Engineer: The target is a prohead protease from Bacillaceae, with this sequence: MNINSLILSTLGDVGVPVSFLNYTGSDQTYITFFEYDQGALLEADDEEVSTVYYIQVDVYSPGNYLNLVNQVKQKMKQAGFKKNAETEMYENDTKLFHKVLRFYFISETEE

The starting binder is a nanobody, numbered sequentially along its chain: QVQLQESGGGLVQAGGSLRLSCTTSGFTSSIVVMSWFRQAPGEEREFVGAIVTRSGRTYYADSVKGRFTISRDNAKNTFYLQMNSLKTEDTAVYYCAAISWEDGSGGIDYPKFYWGQGTQVTVSS

Computed backbone of the complex, before any changes:
């Protein structure tokens, strides 16, 4: 399972750049994502079952991005991701609003 | 206080190998992702590879897949990029970069991205 390819295809038509980890282009509205860990709780419970991926999606914009954020949520849900947290902040250094969305994805155990 | 320091860069002949190190210090929370990026003169910084520290899963750019390997020495707070079968187009400044939680008590609210200063890799033909 290449979770990065799944995320890129899931968000491929939202109309802004989507990059793994870091965006280096010039657009002021963009999306990055990465895998993080959630801690040992699910690892202790999954010895025979499934691989769980924890994904953070970060949406940045200098202005109103509510529609983009809702679109991201809907596309991730349609692809089988489940949202487990969100928060919002303002990046003083870059002058961008920053929406943090956290998801998990359960895949069948594979190599 | 947070520091990422790359080392191990240098001049190497095409087809050769080189191992870069990224030594970390000053982190008060766990590093979530350690990654390598590179930048050639006049080009944008590009992704090379990453490791998710807890799971050990690795990701690589297509241009380096099968030639480069990321690894970790848990005891030394050091991450490595092993570069094999080097090509002249691999010439660049290589940066390590980390994601860690800022103000991480309770844990999930604020990731921060940290960069090293870079190390030059030059591949001659």
């Amino acid at each position: 399972m290449n979770i990065n390819s799944l995320i890129l295809s899931t968000l491929g038509d939202v109309g802004v750049p989507v990059s793994f980890l870091n965006y280096t282009g010039s657009d002021q509205t963009y999306i990055t994502f990465f895998e993080y860990d959630q801690g040992a709780l699910l690892e202790a419970d999954d010895e025979e079952v499934s691989t769980v991926y924890y994904i953070q999606v970060d949406v940045y914009s200098p202005g109103n991005y509510l529609n983009l954020v809702n679109q991201v949520k809907q596309k991730m849900k349609q692809a089988g991701f489940k949202k487990n947290a969100e928060t919002e902040m303002y990046e003083n250094d870059t002058k961008l609003f920053h929406k943090v969305l956290r998801f998990y994805f359960i895949s069948e155990t594979e190599e | 206080q947070v520091q990422l320091q790359e080392s191990g860069g240098g001049l190497v002949q095409a087809g050769g190998s080189l191992r870069l190190s990224c030594t970390t210090s000053g982190f008060t929370s766990s590093i979530v992702v350690m990654s390598w990026f590179r930048q050639a003169p006049g080009e944008e910084r590009e992704f090379v590879g990453a490791i998710v520290t807890r799971s050990g899963r690795t990701y690589y750019a297509d241009s380096v897949k099968g030639r480069f390997t990321i690894s970790r020495d848990n005891a030394k707070n050091t991450f490595y990029l092993q570069m094999n079968s080097l090509k002249t187009e691999d010439t660049a400044v290589y940066y390590c970069a980390a994601i860690s939680w800022e103000d991480g008590s309770g844990g999930i609210d604020y990731p921060k991205f940290y960069w090293g200063q870079g190390t030059q890799v030059t591949v001659s033909s």

How does it sit?

Analyst: All structures and outcomes here are computed predictions, plausible but unconfirmed by measurement. The nanobody lies mainly across the target's strands. Its V32, I99, W101 and P111 gather around target F34, while V33, F37, F47 and F113 meet target L21. In CDR2, R57 forms a salt bridge and Y59 a hydrogen bond with target E35.

Engineer: What does V32Y in CDR1 do?

Analyst: The variant ranks lower, so the starting design remains the baseline. Valine rests against target F34 and Y36, whereas the tyrosine version cannot be placed reliably. Its ring may be too bulky for the space beside those aromatics.

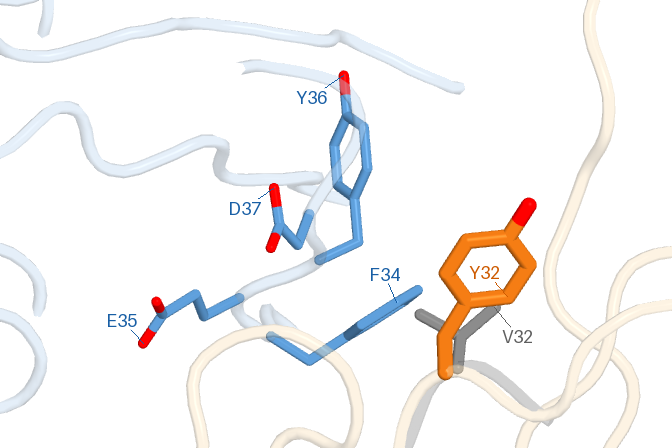
V32Y near target F34, E35, Y36 and D37, with the old side chain gray, the new one orange and target residues blue. Each close-up shows one of several predicted models, with close polar atoms joined by dashes; the text counts only contacts that most of the models share.

Engineer: How about S35F in CDR1, with G107L and Y110G in CDR3?

Analyst: Together they are predicted to be severely damaging. Originally S35 grazes target L21, G107 has no lasting contact, and Y110 lies against target M89. The variant has no dependable pose. Added bulk or the loss of the tyrosine ring could be responsible, but their effects cannot be separated.

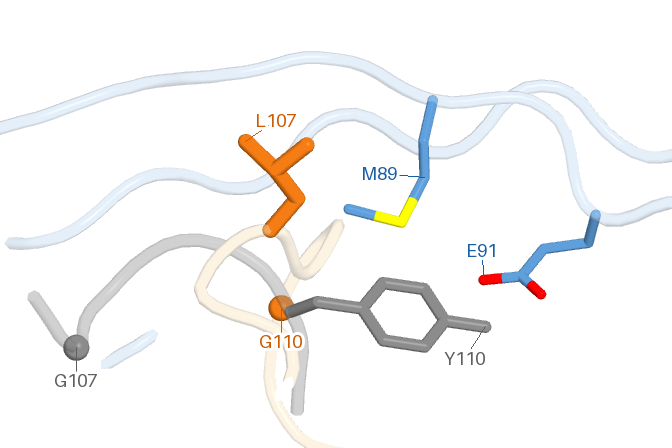
Y110G and G107L laid onto the earlier design's pose, with target M89 and E91.

Engineer: And S35N and Y110F, with S55D in CDR2?

Analyst: This variant is far inferior by the score, and its placement is uncertain. In the baseline, S55 brushes target E35, so an aspartate there might be repelled. The variant also enlarges the serine near target L21 and removes the hydroxyl from the ring on target M89, so the cause stays open.

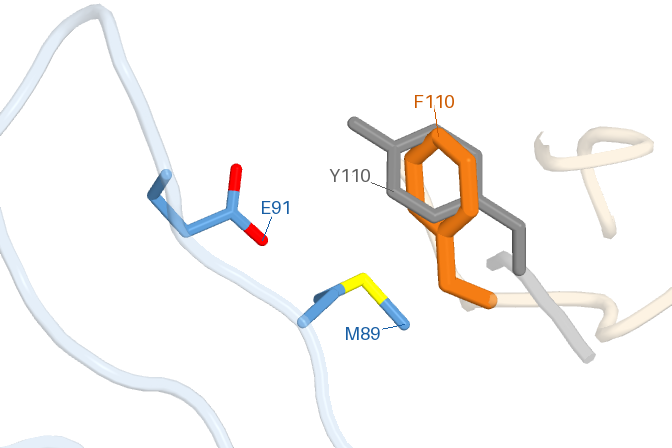
Y110F laid onto the earlier design's pose, with target M89 and E91.

Engineer: What happens with S55G in CDR2 and I99L in CDR3?

Analyst: The modelled interface improves greatly, and both replacements enter the baseline. Leucine keeps isoleucine's contact with target F34 and also reaches target L21. G55 lightly touches target Q38, where serine brushed E35. Elsewhere, Y59 leaves target F20, and W101 and I108 leave target R102. Leucine branches farther from the backbone, which may help it span two hydrophobic residues, while glycine may ease the CDR2 turn. Neither can take the credit alone.

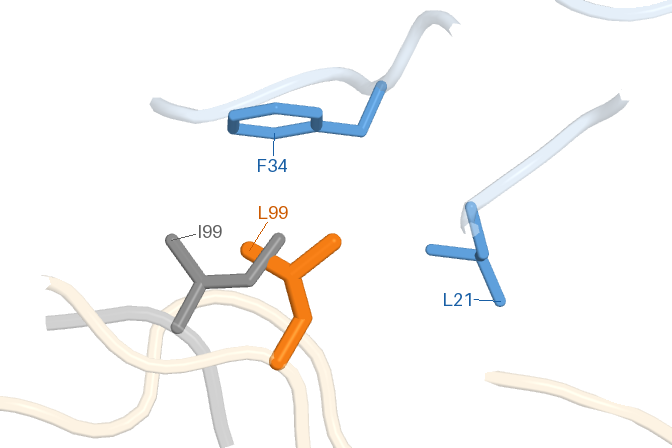
I99L with target L21 and F34.

Engineer: What about V52I in the binder's CDR2?

Analyst: It is predicted to be tolerated, with no real gain, so valine stays. Valine contacts target E35 and Y36 in this comparison, and isoleucine only E35. The extra carbon seems to find nothing useful to cover.

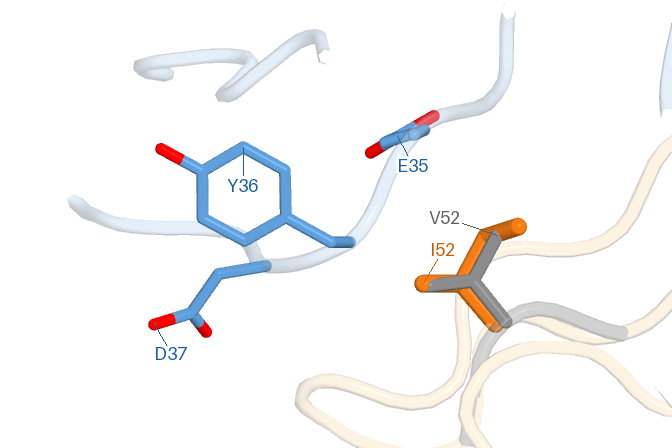
Binder V52I with target E35, Y36 and D37.

Engineer: How does D109E in CDR3 fare?

Analyst: It ranks higher and is carried forward. Neither aspartate nor glutamate holds a steady contact with the target here. The replacement keeps the charge and lengthens the side chain, but the contacts do not explain the gain.

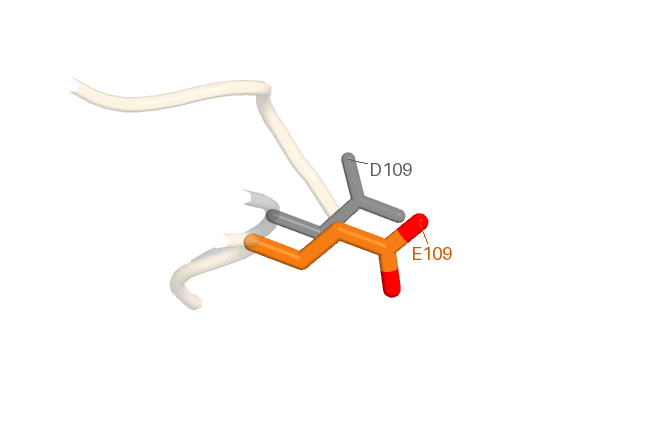
D109E, with no target residue close enough to draw.

Engineer: Suppose V32K in CDR1 comes with I108N in CDR3?

Analyst: That pair is predicted to diminish binding sharply. Valine's packing against target F34 and Y36 gives way to a glancing lysine contact with Y36. Asparagine loses isoleucine's hold on target T87 and M89. Among other shifts, binder F37 and L99 leave target L21 as F47 moves onto it. Both replacements put polar groups where hydrocarbon was packed, which is a likely cost.

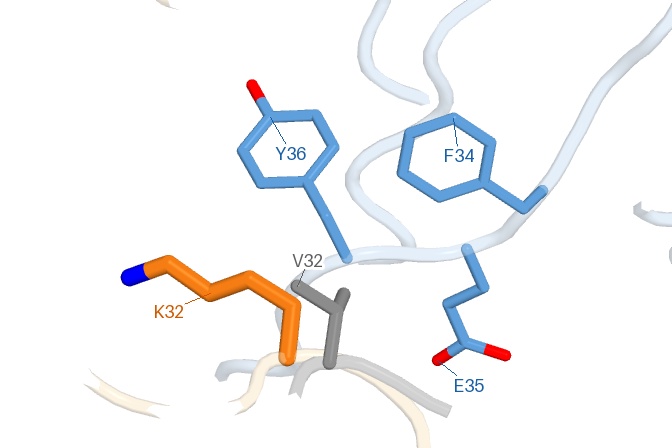
V32K with target F34, E35 and Y36.

Engineer: And V32M by itself?

Analyst: The modelled interface deteriorates badly. Methionine keeps target F34 but loses Y36. Binder F37 and L99 again leave target L21, and Y59 shifts from target N2 to F20. Since methionine is hydrophobic too, that property alone appears insufficient. Tyrosine, lysine and methionine are all longer than valine, which suggests that this site needs a compact side chain.

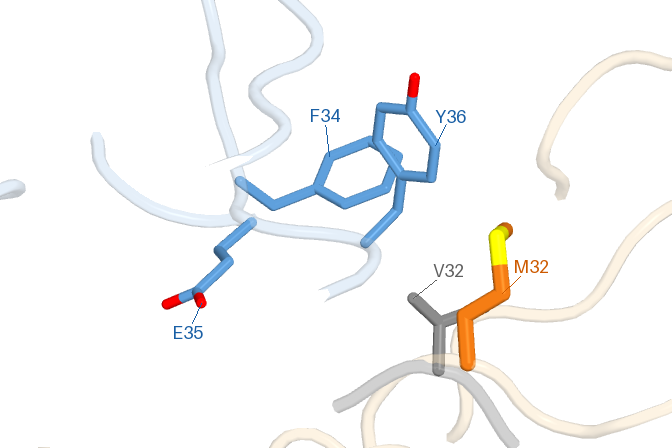
V32M with target F34, E35 and Y36.

Engineer: What does T53V in CDR2 change?

Analyst: The ranking is essentially unchanged, and the baseline keeps threonine. Neither side chain engages the target consistently, although neighbouring binder V52 gains contact with target Y36. Exchanging a hydroxyl for a methyl preserves the shape and seems to matter little here.

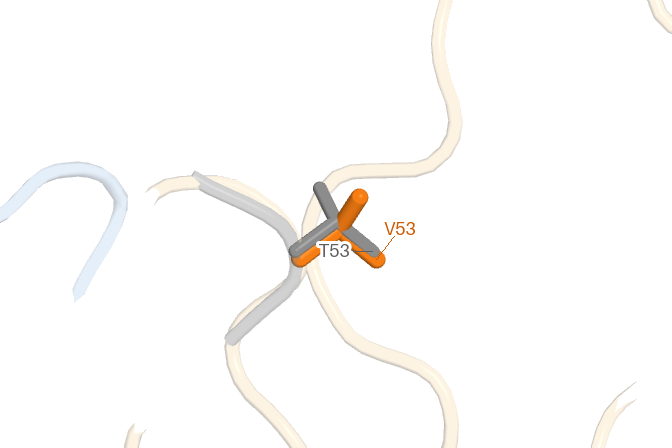
T53V, with no target residue close enough to draw.

Engineer: How about R57H in CDR2 with P111A in CDR3?

Analyst: The variant ranks far lower. Arginine lies along target E35, Q38 and Y53 and forms a salt bridge with E35. Histidine hydrogen-bonds to target E35 and Q38, but it is shorter and usually neutral, and the bridge disappears. Alanine keeps proline's contact with target F34 but loses D58, and binder W101 leaves target Q56. The lost charge pair, a looser CDR3, or both could account for the drop.

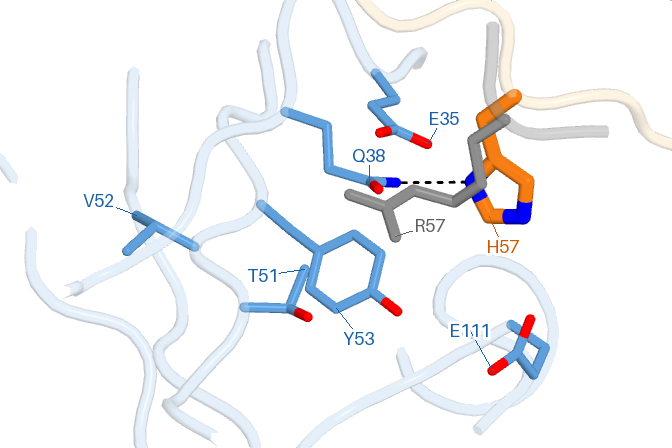
R57H with target E35, Q38, T51 and Y53.

Engineer: What comes of G56A and Y59E, both in CDR2?

Analyst: They are predicted to be strongly damaging. Tyrosine sits against target N2, I3 and E35 and hydrogen-bonds to E35, whereas glutamate contacts target F20 instead. Alanine loses glycine's faint touch on target Q38, and binder R57 stops packing there too. Putting an acid near target E35 is plausibly unfavourable, though alanine may also strain the turn.

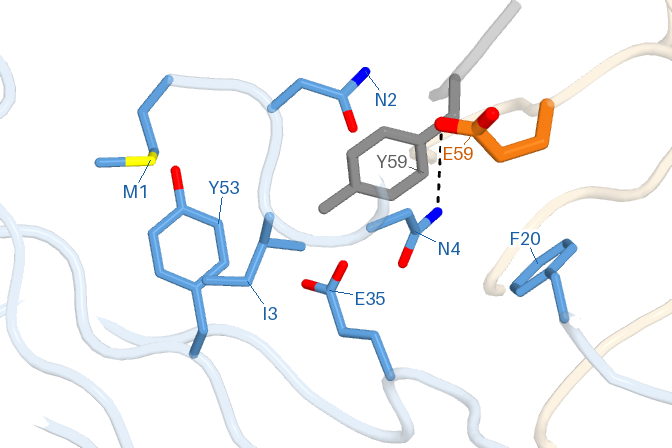
Y59E with target N2, I3, F20 and E35.

Engineer: And binder V52N and R57N, with L99I?

Analyst: This combination is much inferior by the score and yields no trustworthy pose. In the baseline, the valine and arginine both meet target E35, and L99 spans target L21 and F34. Asparagine cannot supply arginine's charge, so losing the salt bridge is a reasonable suspect, but the other replacements may contribute.

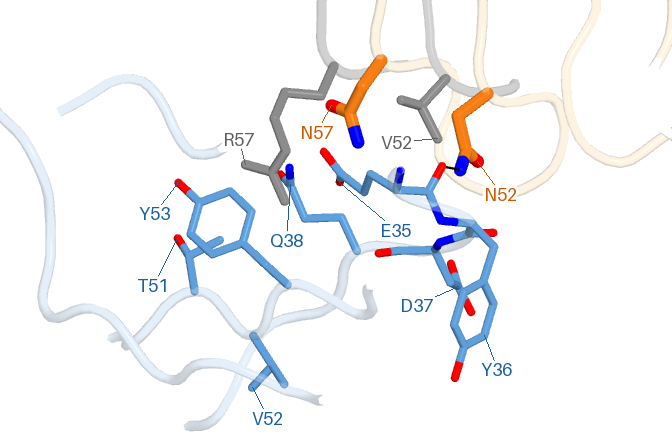
Binder R57N and V52N with target E35, Y36, Q38 and Y53.

Engineer: What about M34I in CDR1, with Y110L and K112S in CDR3?

Analyst: The set is predicted to be advantageous, and all three join the baseline. Leucine rests on target M89 as tyrosine did, while binder positions 34 and 112 have no stable target contact before or after. Elsewhere, binder V52 gains target Y36, R57 hydrogen-bonds to target T51, and the E109 backbone hydrogen-bonds to target Q56. The loops may settle more favourably, though no single replacement is isolated as the cause.

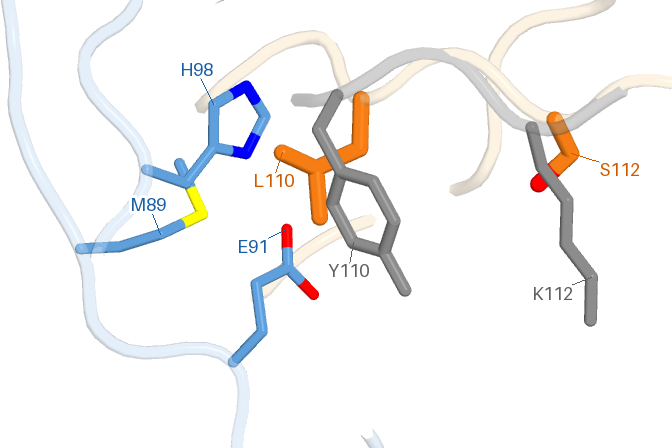
Y110L and K112S with target M89, E91 and H98.

Engineer: How do G55S, L99I and W101Y fare together?

Analyst: They rank far below the baseline, and where the variant sits is unclear. Two of the replacements undo the earlier favourable pair, near target Q38 and across target L21 and F34. The third shrinks a CDR3 tryptophan that covers target F34, Y36 and Q56. Tyrosine may cover that patch less well, but the reversals could explain much of the loss.

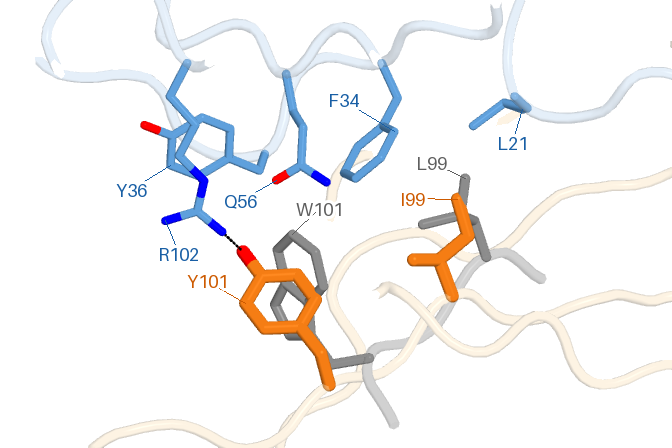
W101Y and L99I with target L21, F34, Y36 and Q56.

Engineer: What follows from Y59T, L110K and P111I?

Analyst: Predicted binding diminishes greatly. Threonine contacts target F20, giving up tyrosine's packing on target N2, I3 and E35 and its hydrogen bond. Isoleucine retains target F34 but loses D58, and binder R57 loses its bond to target T51. Lysine keeps target M89 and adds a salt bridge to target E91, so a new charge pair need not offset losses elsewhere.

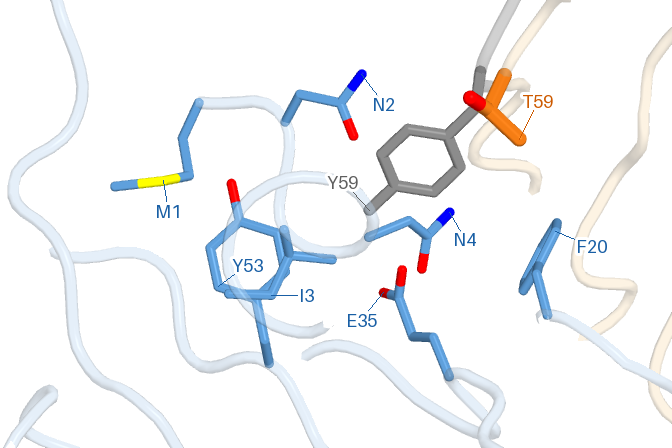
Y59T with target N2, I3, F20 and E35.

Engineer: And A50V in CDR2, with L99F and I108P in CDR3?

Analyst: The variant is predicted to be highly damaging, with no reliable placement. In the baseline, A50 meets target F20, L99 meets target L21 and F34, and I108 meets target T87. Valine and phenylalanine might overfill their sites, and proline might bend the loop, but these remain inferences.

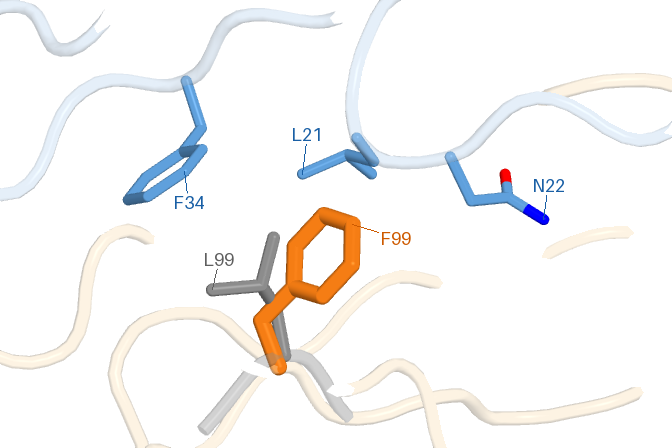
L99F laid onto the earlier design's pose, with target L21, N22 and F34.

Engineer: What does L110I in CDR3 do?

Analyst: It ranks about level, so leucine stays. Both isomers lie against target M89, although binder R57 loses its hydrogen bond to target T51. This site seems fairly indifferent to where the side chain branches.

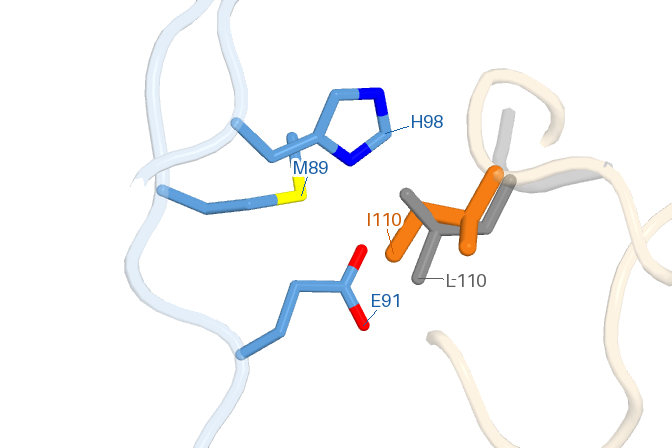
L110I with target M89, E91 and H98.

Engineer: Which design is best overall?

Analyst: The one carrying M34I, S55G, I99L, D109E, Y110L and K112S. It ranks far above the start and has a confidently predicted interface. Its sequence is: QVQLQESGGGLVQAGGSLRLSCTTSGFTSSIVVISWFRQAPGEEREFVGAIVTRGGRTYYADSVKGRFTISRDNAKNTFYLQMNSLKTEDTAVYYCAALSWEDGSGGIELPSFYWGQGTQVTVSS

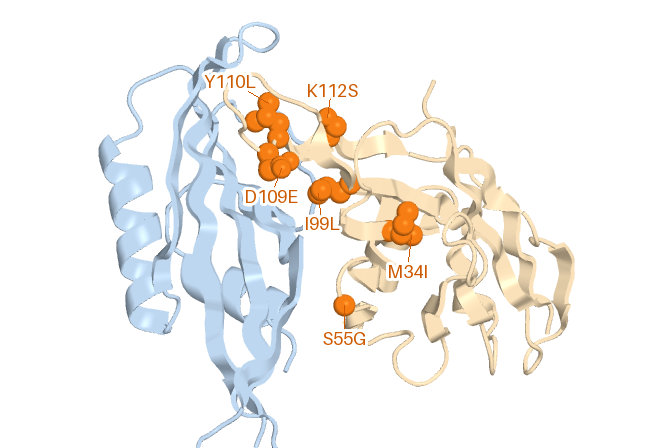
The whole final complex, with the target pale blue, the binder pale orange and side chains that differ from the start as orange spheres.

Engineer: What does this target want from a binder?

Analyst: The predictions favor closely fitted hydrophobic side chains over target F20, L21, F34 and Y36. On the binder, that means a compact valine at 32, leucine at 99 spanning target L21 and F34, and W101 and P111 also around target F34. Binder V33, F37 and F113 cover target L21, while F47 and A50 cover target F20.

On the polar side, they favor binder R57 and Y59, which give target E35 a salt bridge and a hydrogen bond, with R54 pairing with target D37. Binder position 110 accepts leucine or isoleucine against target M89. Glutamate is preferred to aspartate at 109, and glycine at 55 is favored in company with L99.

They argue against longer side chains at binder position 32, shorter ones at 57 or 59, acids near target E35, and polar groups at 108. Of these warnings, only the one for position 32 rests on single replacements; the rest are inferred from combined changes.